Mutating a helical minibinder against Cmr5

The target was the CRISPR type III-B/RAMP module-associated protein Cmr5 from an Anaerolineales bacterium: MKTAEAESNQAIFLQQQIDLYTEELVEMADKTLSEARMKKIVKDRNGLKTAQLNNLLGVAQESPSVAPIRNWVHFQMGRRETSRAWSDSGFGEDVLNNLKEISKFAQEAVKAAFKDADITPTKKDLRETNLKMVRLYAGYLKRWFVARGGQN

The starting binder was a 94-residue miniprotein: HFSFSRRTLKEALRVIEKKQKATRQFMQAIRAYLQKAKRELRAINRSAKSKSKKGKRRRKSLRDRIRNLEAFLAEYREEFRELQQAEELIEALL

Here is the predicted structure of the unmutated complex.
């Protein structure tokens, strides 16, 4: 028996659950790039730049899971050219902590989407959900950065 | 007959409301910063130093920033309009 229609409906339910976290992800990004932090990290010659957030978004969009994204953030925190923006400010540590929280959101979204389903979510469902939410968060970081006067 | 379930349509409205709220917040923040940048540009244009090398560099920087902010604001306005249109269509189906 073909179940393509049931699988398509399940994907819609999952995407709806992901999107219901919009407010949480926007607020998370708001706190990460608060106005107070922006004053500290954009005035410095070696501060946070739009290009660095574009790079984060690119890594998030191309990565098959969250692990390479987490590794990339650690790398920015350790590089001489970027550590002032990512490590000294606390920005990178907050991003890393938020990736842990987003993993919890992804677990909740998958649970909610599959609550009434006859099928059990797979590790792939969770991995892909987590990744989608991280991509949304990275996009909201860029939106707040721009809105608060961040540019090159 | 094939139709959308009411549950699916109601969930879509909730999603749209969340996205509208987020887009409105971004637009409000951009408008505030845009007005600040425009006020600063007008002050530089009236300054006796407006024709200096530093003044010309600052003026160009502010104009570029304003242009970028206006482009983002236009994108968010279109996004908000699309969300409104989607909301109207879904409400008509309910």
């Amino acid at each position: 028996m073909k179940t393509a229609e049931a699988e398509s409906n399940q994907a819609i339910f999952l995407q709806q659950q992901i999107d219901l976290y919009t407010e949480e992800l926007v607020e998370m990004a708001d706190k990460t790039l608060s106005e107070a932090r922006m004053k500290k990290i954009v005035k410095d010659r070696n501060g946070l730049k739009t290009a660095q957030l574009n790079n984060l978004l690119g890594v998030a969009q191309e990565s098959p899971s969250v692990a390479p994204i987490r590794n990339w953030v650690h790398f920015q925190m350790g590089r001489r050219e970027t550590s002032r923006a990512w490590s000294d400010s606390g920005f990178g540590e907050d991003v890393l902590n938020n990736l842990k929280e987003i993993s919890k959101f992804a677990q909740e979204a998958v649970k909610a989407a599959f609550k009434d389903a006859d099928i059990t979510p797979t590790k792939k469902d969770l991995r892909e959900t987590n990744l989608k939410m991280v991509r949304l968060y990275a996009g909201y970081l860029k939106r707040w950065f721009v809105a608060r006067g961040g540019q090159n | 007959h094939f139709s959308f379930s009411r549950r699916t349509l109601k969930e879509a409205l909730r999603v749209i409301e969340k996205k509208q709220k987020a887009t409105r917040q971004f637009m409000q923040a951009i408008r505030a910063y845009l007005q600040k940048a425009k006020r600063e540009l007008r002050a530089i244009n009236r300054s006796a130093k407006s024709k200096s090398k530093k003044g010309k560099r600052r003026r160009k920087s502010l104009r570029d920033r304003i242009r970028n902010l206006e482009a983002f604001l236009a994108e968010y306005r279109e996004e908000f309009r699309e969300l409104q249109q989607a909301e109207e269509l879904i409400e008509a189906l309910l």

The site spanned two largely helical stretches of the target. One ran from Ile12 to Val26 and included the acidic Asp19 and Glu23. The other ran from Tyr140 through Arg143 and Trp144 into a loop holding Gly149 and Gln151. The binder's first helix lay across both, while its second met the latter. All binding effects here were estimated from modeled structures, and none has been tested experimentally.

1. The first mutant had lysine in place of Glu91, a second-helix residue with no lasting target contact. The mutation was predicted to be neutral and was not kept. Lysine made no contact either, which probably explains why reversing the charge mattered so little.

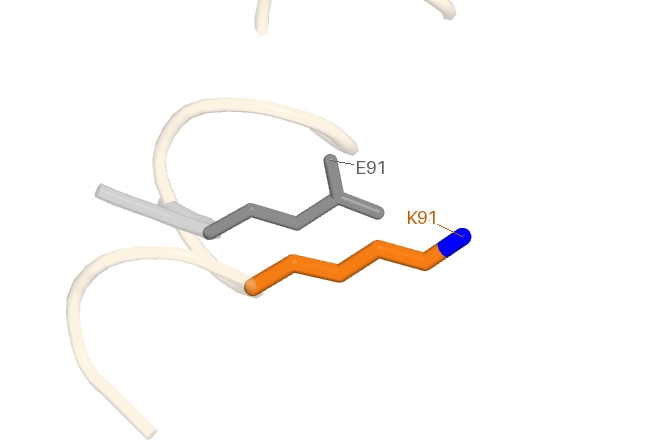
Lysine in place of Glu91, with no target residue near enough to draw; close-ups show old side chains in gray, new ones in orange and target residues in blue. Here and below, any dashes link polar atoms that lie close in one sampled model; the text goes by what most predictions agree on, which may be fewer bonds.

2. Next came alanine in place of Tyr76, which rested against the target's Arg143. This was predicted to weaken binding, so tyrosine stayed. Alanine lost the contact, presumably being too short to reach. The binder's Phe72 moved against Arg143 and its Ala22 against the target's Val26, but these apparently did not compensate.

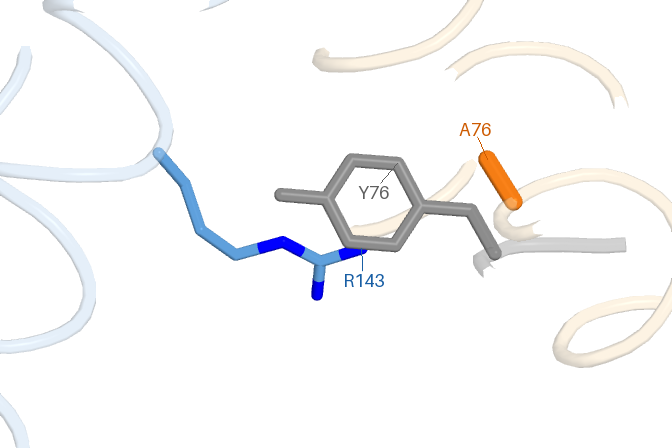
Alanine in place of Tyr76, with the target's Arg143.

3. This mutant carried isoleucine in place of Val15, a first-helix residue lying against the target's Asp19 and Leu20. Predicted affinity rose, and it became the working design. Isoleucine kept those neighbors and also reached the target's Gln16, suggesting that its extra carbon filled available space. Close packing against the target's Glu23 also passed from the binder's Lys21 to Lys18.

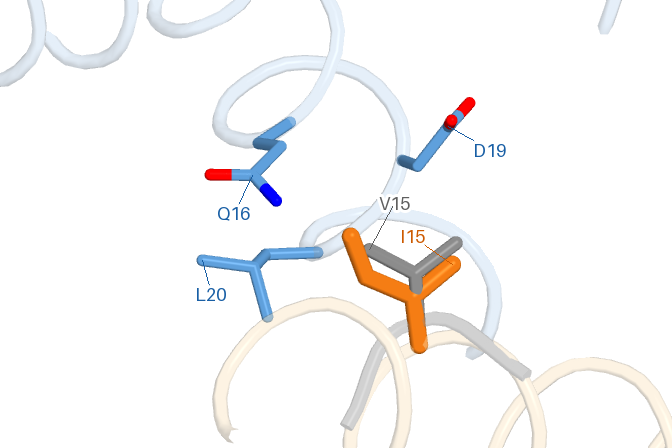
Isoleucine in place of Val15, with the target's Gln16, Asp19 and Leu20.

4. The mutations were valine in place of Thr8, threonine in place of Ile15, arginine in place of Ala29 and tryptophan in place of Leu69. Thr8's backbone hydrogen-bonded to the target's Gln16, and Ile15 met Gln16, Asp19 and Leu20. Ala29 grazed the target's Trp144 and Ala147, and Leu69 its Val146. The mutant was far less likely to bind, by the model, and was dropped. It could not be placed reliably on the target; lost hydrophobic packing at 15 or crowding at 29 and 69 might have been responsible.

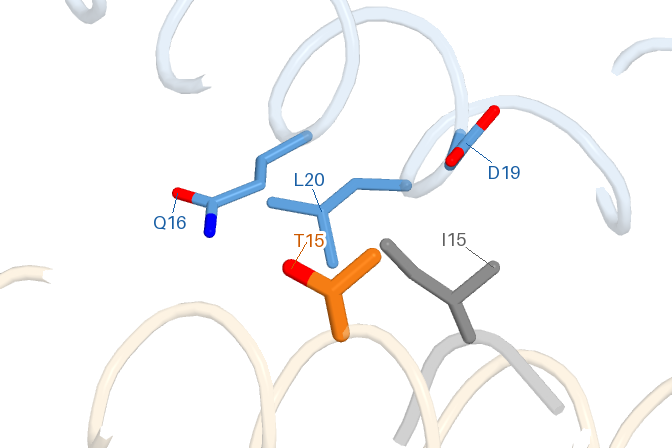
Threonine in place of Ile15, with the target's Gln16, Asp19 and Leu20.

5. The first helix received asparagine in place of Glu11, glutamate in place of Arg14 and histidine in place of Lys21. Glu11 had brushed the target's Gln16, Gln17 and Leu20, Arg14 had brushed Leu20, and Lys21 formed a salt bridge with Glu23. The set was predicted to be beneficial and joined the working design. Asn11 nestled against Gln16 and hydrogen-bonded to it, while Glu14 settled onto Leu20. These gains may have outweighed His21's faint contact with Glu23 and the loosening of the binder's Phe4 from the target's Ile12, though no mutation was tested alone.

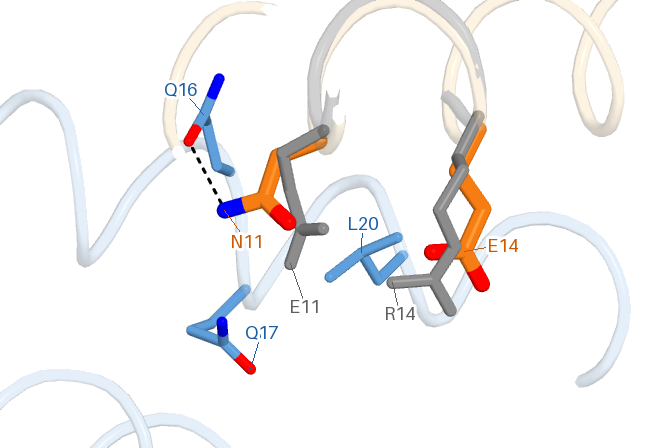
Asparagine in place of Glu11 and glutamate in place of Arg14, with the target's Gln16, Gln17 and Leu20.

6. This mutant combined histidine in place of Lys19, methionine in place of Ala29 and leucine in place of Tyr76. Lys19 was salt-bridged to the target's Asp19, Ala29 skimmed its Trp144 and Ala147, and Tyr76 leaned on its Arg143. Predicted affinity fell sharply, and the working design stood. No dependable complex emerged, so the cause was unclear, although leucine offers arginine neither an aromatic face nor a hydrogen-bond partner.

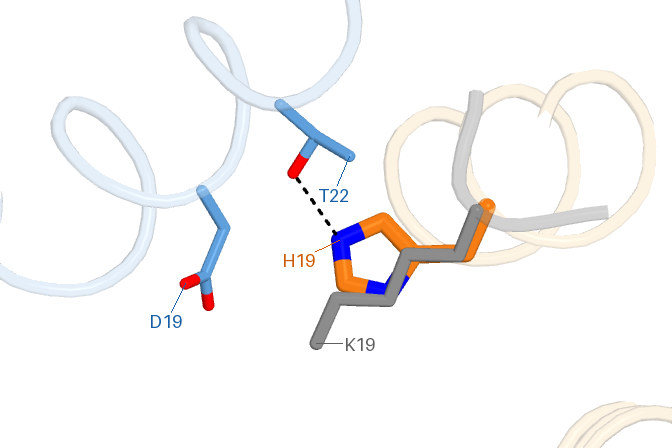
Histidine in place of Lys19, with the target's Asp19 and Thr22.

7. Here the mutations were valine in place of Phe4, aspartate in place of Phe26 and leucine in place of Tyr76. Phe4, in a loop, hardly met the target's Ile12; Phe26 sat among its Val26, Tyr140, Arg143 and Trp144; and Tyr76 adjoined Arg143. The combination was expected to hurt badly and was discarded. Its position on the target was uncertain. Aspartate was a natural suspect, because burying a small charged group in a largely hydrophobic pocket is costly.

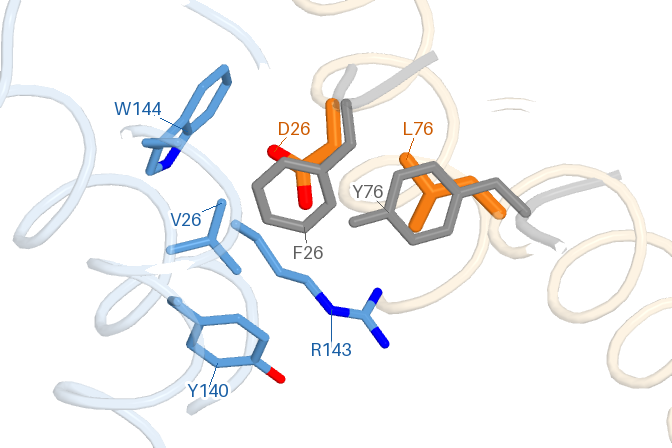
Aspartate in place of Phe26 and leucine in place of Tyr76, overlaid on the earlier design's pose, with the target's Val26, Tyr140, Arg143 and Trp144.

8. The next mutant had isoleucine in place of Lys18, tryptophan in place of Ala29, serine in place of Arg65 and tryptophan in place of Phe72. Lys18 lay along the target's Leu20 and formed a salt bridge with its Glu23. Ala29 lightly touched the target's Trp144 and Ala147, Arg65 met Gln151, and Phe72 met Val146. These changes were predicted to weaken binding greatly and were not kept. The model found no convincing arrangement, perhaps because a charge pair was gone and the bulky tryptophans needed room.

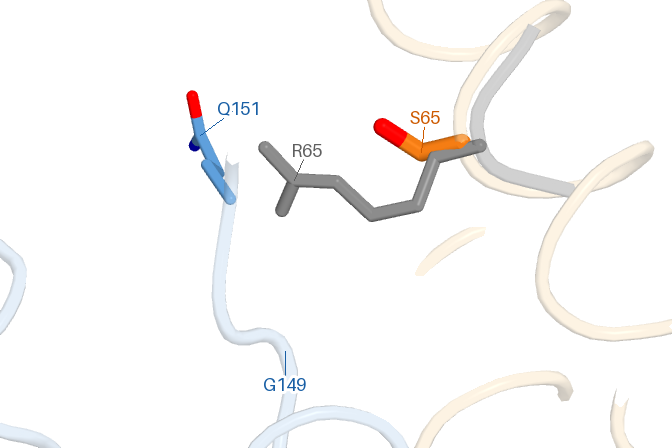
Serine in place of Arg65, overlaid on the earlier design's pose, with the target's Gly149 and Gln151.

9. The first helix took leucine in place of Asn11, serine in place of Ala12, threonine in place of Lys18 and aspartate in place of Tyr33. Asn11 hydrogen-bonded to the target's Gln16, which Ala12 grazed; Lys18 paired with its Glu23; and Tyr33 covered its Arg148 and Gly149. The mutant was predicted to be strongly deleterious and was set aside. Ser12 gained a hydrogen bond to Gln16 as Leu11 lost one. Thr18 touched the target's Thr22 and Glu23 without a salt bridge, Asp33 made only glancing contact, and the binder's Ala22, Arg65 and Leu69 loosened. Losing both the charge pair and the aromatic cover plausibly contributed.

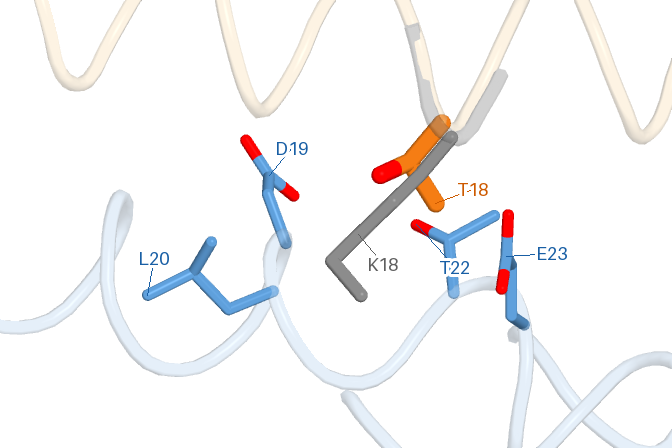
Threonine in place of Lys18, with the target's Asp19, Leu20, Thr22 and Glu23.

10. This mutant had only valine in place of Thr8, whose backbone bonded to the target's Gln16. Predicted affinity was about unchanged, and threonine stayed. The hydrogen bond survived, as it needed no particular side chain. Val8 also reached the target's Ile12 and Phe13, and the binder's Arg7 reached Phe13, without evident benefit. The fourth mutant's result therefore probably came from its other mutations.

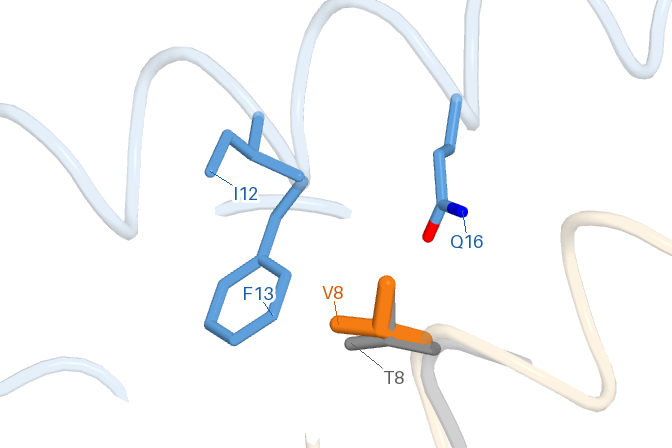
Valine in place of Thr8, with the target's Ile12, Phe13 and Gln16.

11. Then came glutamine in place of Glu17, glutamate in place of Lys56 and leucine in place of Arg65. Only Arg65 had a stable target contact, with Gln151. The set was predicted to be neutral and was not adopted. Positions 17 and 56 stayed clear of the interface, and Leu65 only brushed the target's Gly149 and Gln151, suggesting that this loop contact contributed little.

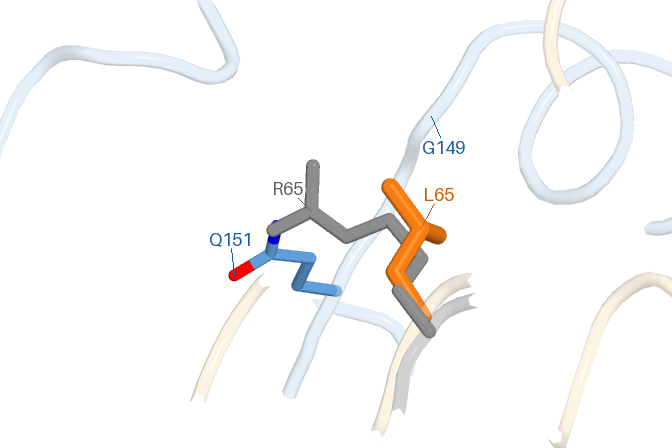
Leucine in place of Arg65, with the target's Gly149 and Gln151.

12. The mutations were glutamine in place of Glu14, methionine in place of both Lys18 and Phe26, and phenylalanine in place of Arg65. The old residues touched, respectively, the target's Leu20, its Leu20 and Glu23, the pocket around its Trp144, and its Gln151. By the model, this mutant was much less likely to bind, so it was dropped. Gln14 still met Leu20, and Phe65 shifted to the target's Gly149. Met18 preserved the packing but not the salt bridge, while Met26 no longer reached the target's Val26. Those losses were the likeliest causes.

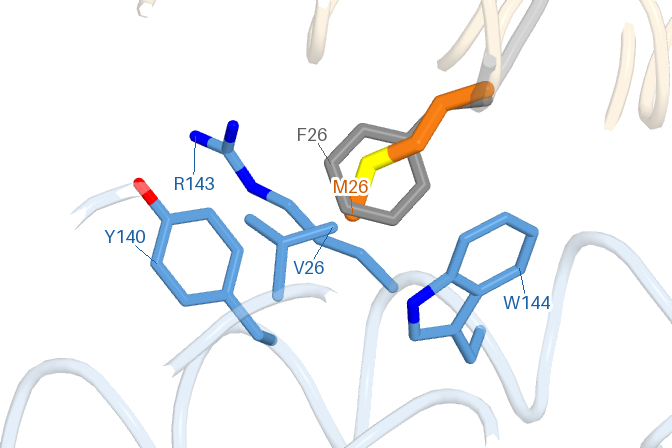
Methionine in place of Phe26, with the target's Val26, Tyr140, Arg143 and Trp144.

13. This mutant carried threonine in place of Ile15, leucine in place of Lys18, arginine in place of Lys19 and methionine in place of Phe26. Ile15 adjoined the target's Gln16, Asp19 and Leu20, the lysines paired with its Glu23 and Asp19, and Phe26 filled the pocket by its Trp144. A steep fall in predicted affinity left the working design unchanged. No trustworthy complex was obtained, possibly because several anchors on the first helix were disturbed at once.

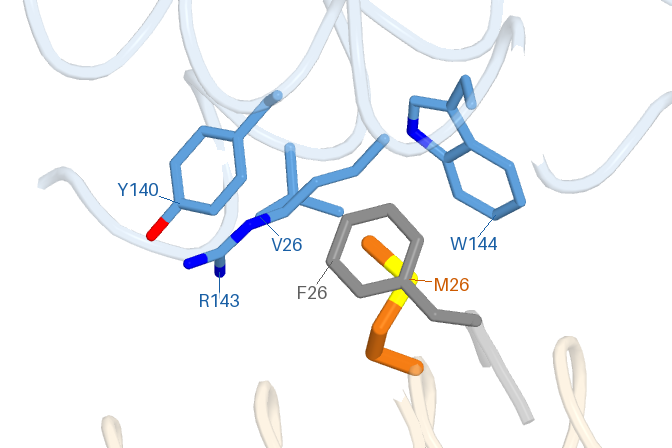
Methionine in place of Phe26, with the target's Val26, Tyr140, Arg143 and Trp144.

14. Next were valine in place of Ala22, leucine in place of Gln25, lysine in place of Arg31 and asparagine in place of Tyr76. Ala22 touched the target's Val26, Gln25 skimmed its Val26 and Trp144, Arg31 had no steady partner, and Tyr76 lay against its Arg143. Together they were predicted to strengthen binding, giving a new working design. Val22 spread across the target's Thr22, Glu23 and Val26, while Leu25 and Lys31 made little or no contact. Asn76 hydrogen-bonded to Arg143, which alanine and leucine side chains cannot do. The binder's Phe72 gained the target's Arg143 and Ala147, although Lys19 lost its salt bridge. Fuller packing and the new hydrogen bond may both have helped, but neither was isolated.

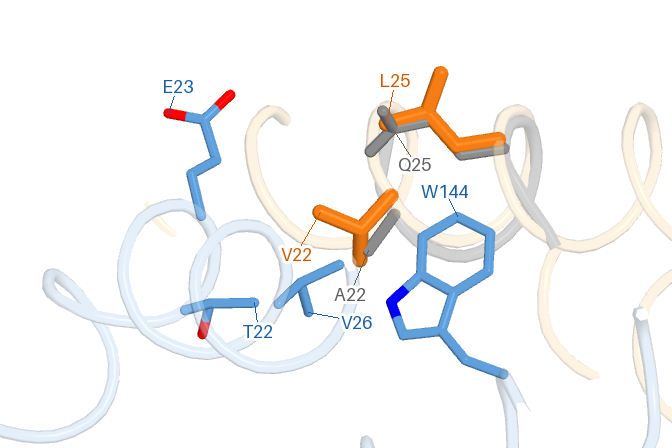
Valine in place of Ala22 and leucine in place of Gln25, with the target's Thr22, Glu23, Val26 and Trp144.

15. This mutant had leucine in place of both Asn11 and Ala29, valine in place of Phe26 and methionine in place of Leu69. Asn11 bonded to the target's Gln16, Ala29 now sat against its Trp144, Phe26 occupied the adjacent pocket, and Leu69 grazed its Val146 and Ala147. The changes were expected to hurt severely and were not kept. Leu11 added contact with the target's Leu20 and Leu29 with its Arg148, while Met69 changed little. However, the new valine at 26 retained only Trp144, and the hydrogen bonds from position 11 to Gln16 and from the binder's His21 to Glu23 disappeared. Extra peripheral packing apparently could not offset those losses.

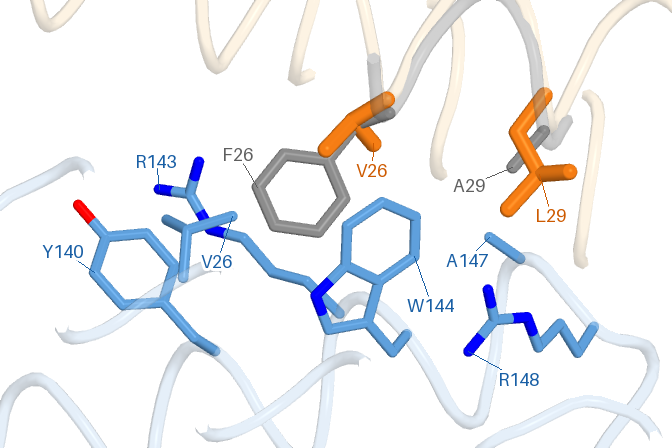
Valine in place of Phe26 and leucine in place of Ala29, with the target's Val26, Tyr140, Arg143, Trp144, Ala147 and Arg148.

The best design was the fourteenth mutant, which also carried the mutations of the third and fifth. It had a confidently modeled interface and was predicted to bind far better than the start: HFSFSRRTLKNALEIIEKKQHVTRLFMQAIKAYLQKAKRELRAINRSAKSKSKKGKRRRKSLRDRIRNLEAFLAENREEFRELQQAEELIEALL

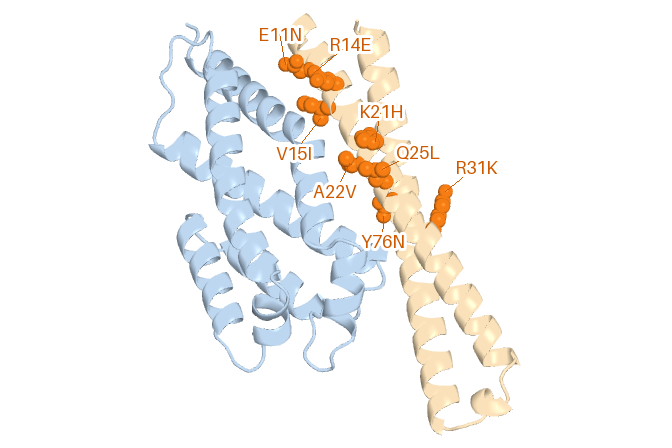
The final complex, with the target in pale blue, the binder in pale orange and side chains that differ from the start as orange spheres.

The predictions favored phenylalanine at binder position 26, filling the pocket of the target's Val26, Tyr140, Arg143 and Trp144, and lysine at 18, paired with the target's Glu23. Every mutant replacing either fared far worse in the model, as did every one enlarging Ala29, though always alongside other mutations. Isoleucine at 15, against the target's Leu20, was the only improvement shown on its own.

Around that core, the model favored valine at 22 and asparagines at 11 and 76, hydrogen-bonding to the target's Gln16 and Arg143. The binder's Ile30, Tyr33 and Phe72 covered the target's Val146 to Gly149, and Glu79 paired with its Arg143. Binder positions 8, 17, 56, 65 and 91 appeared tolerant. The predictions argued against shrinking the ring at 26, removing the charge at 18, adding bulk at 29, making 15 polar, or leaving 76 unable to engage the target's Arg143.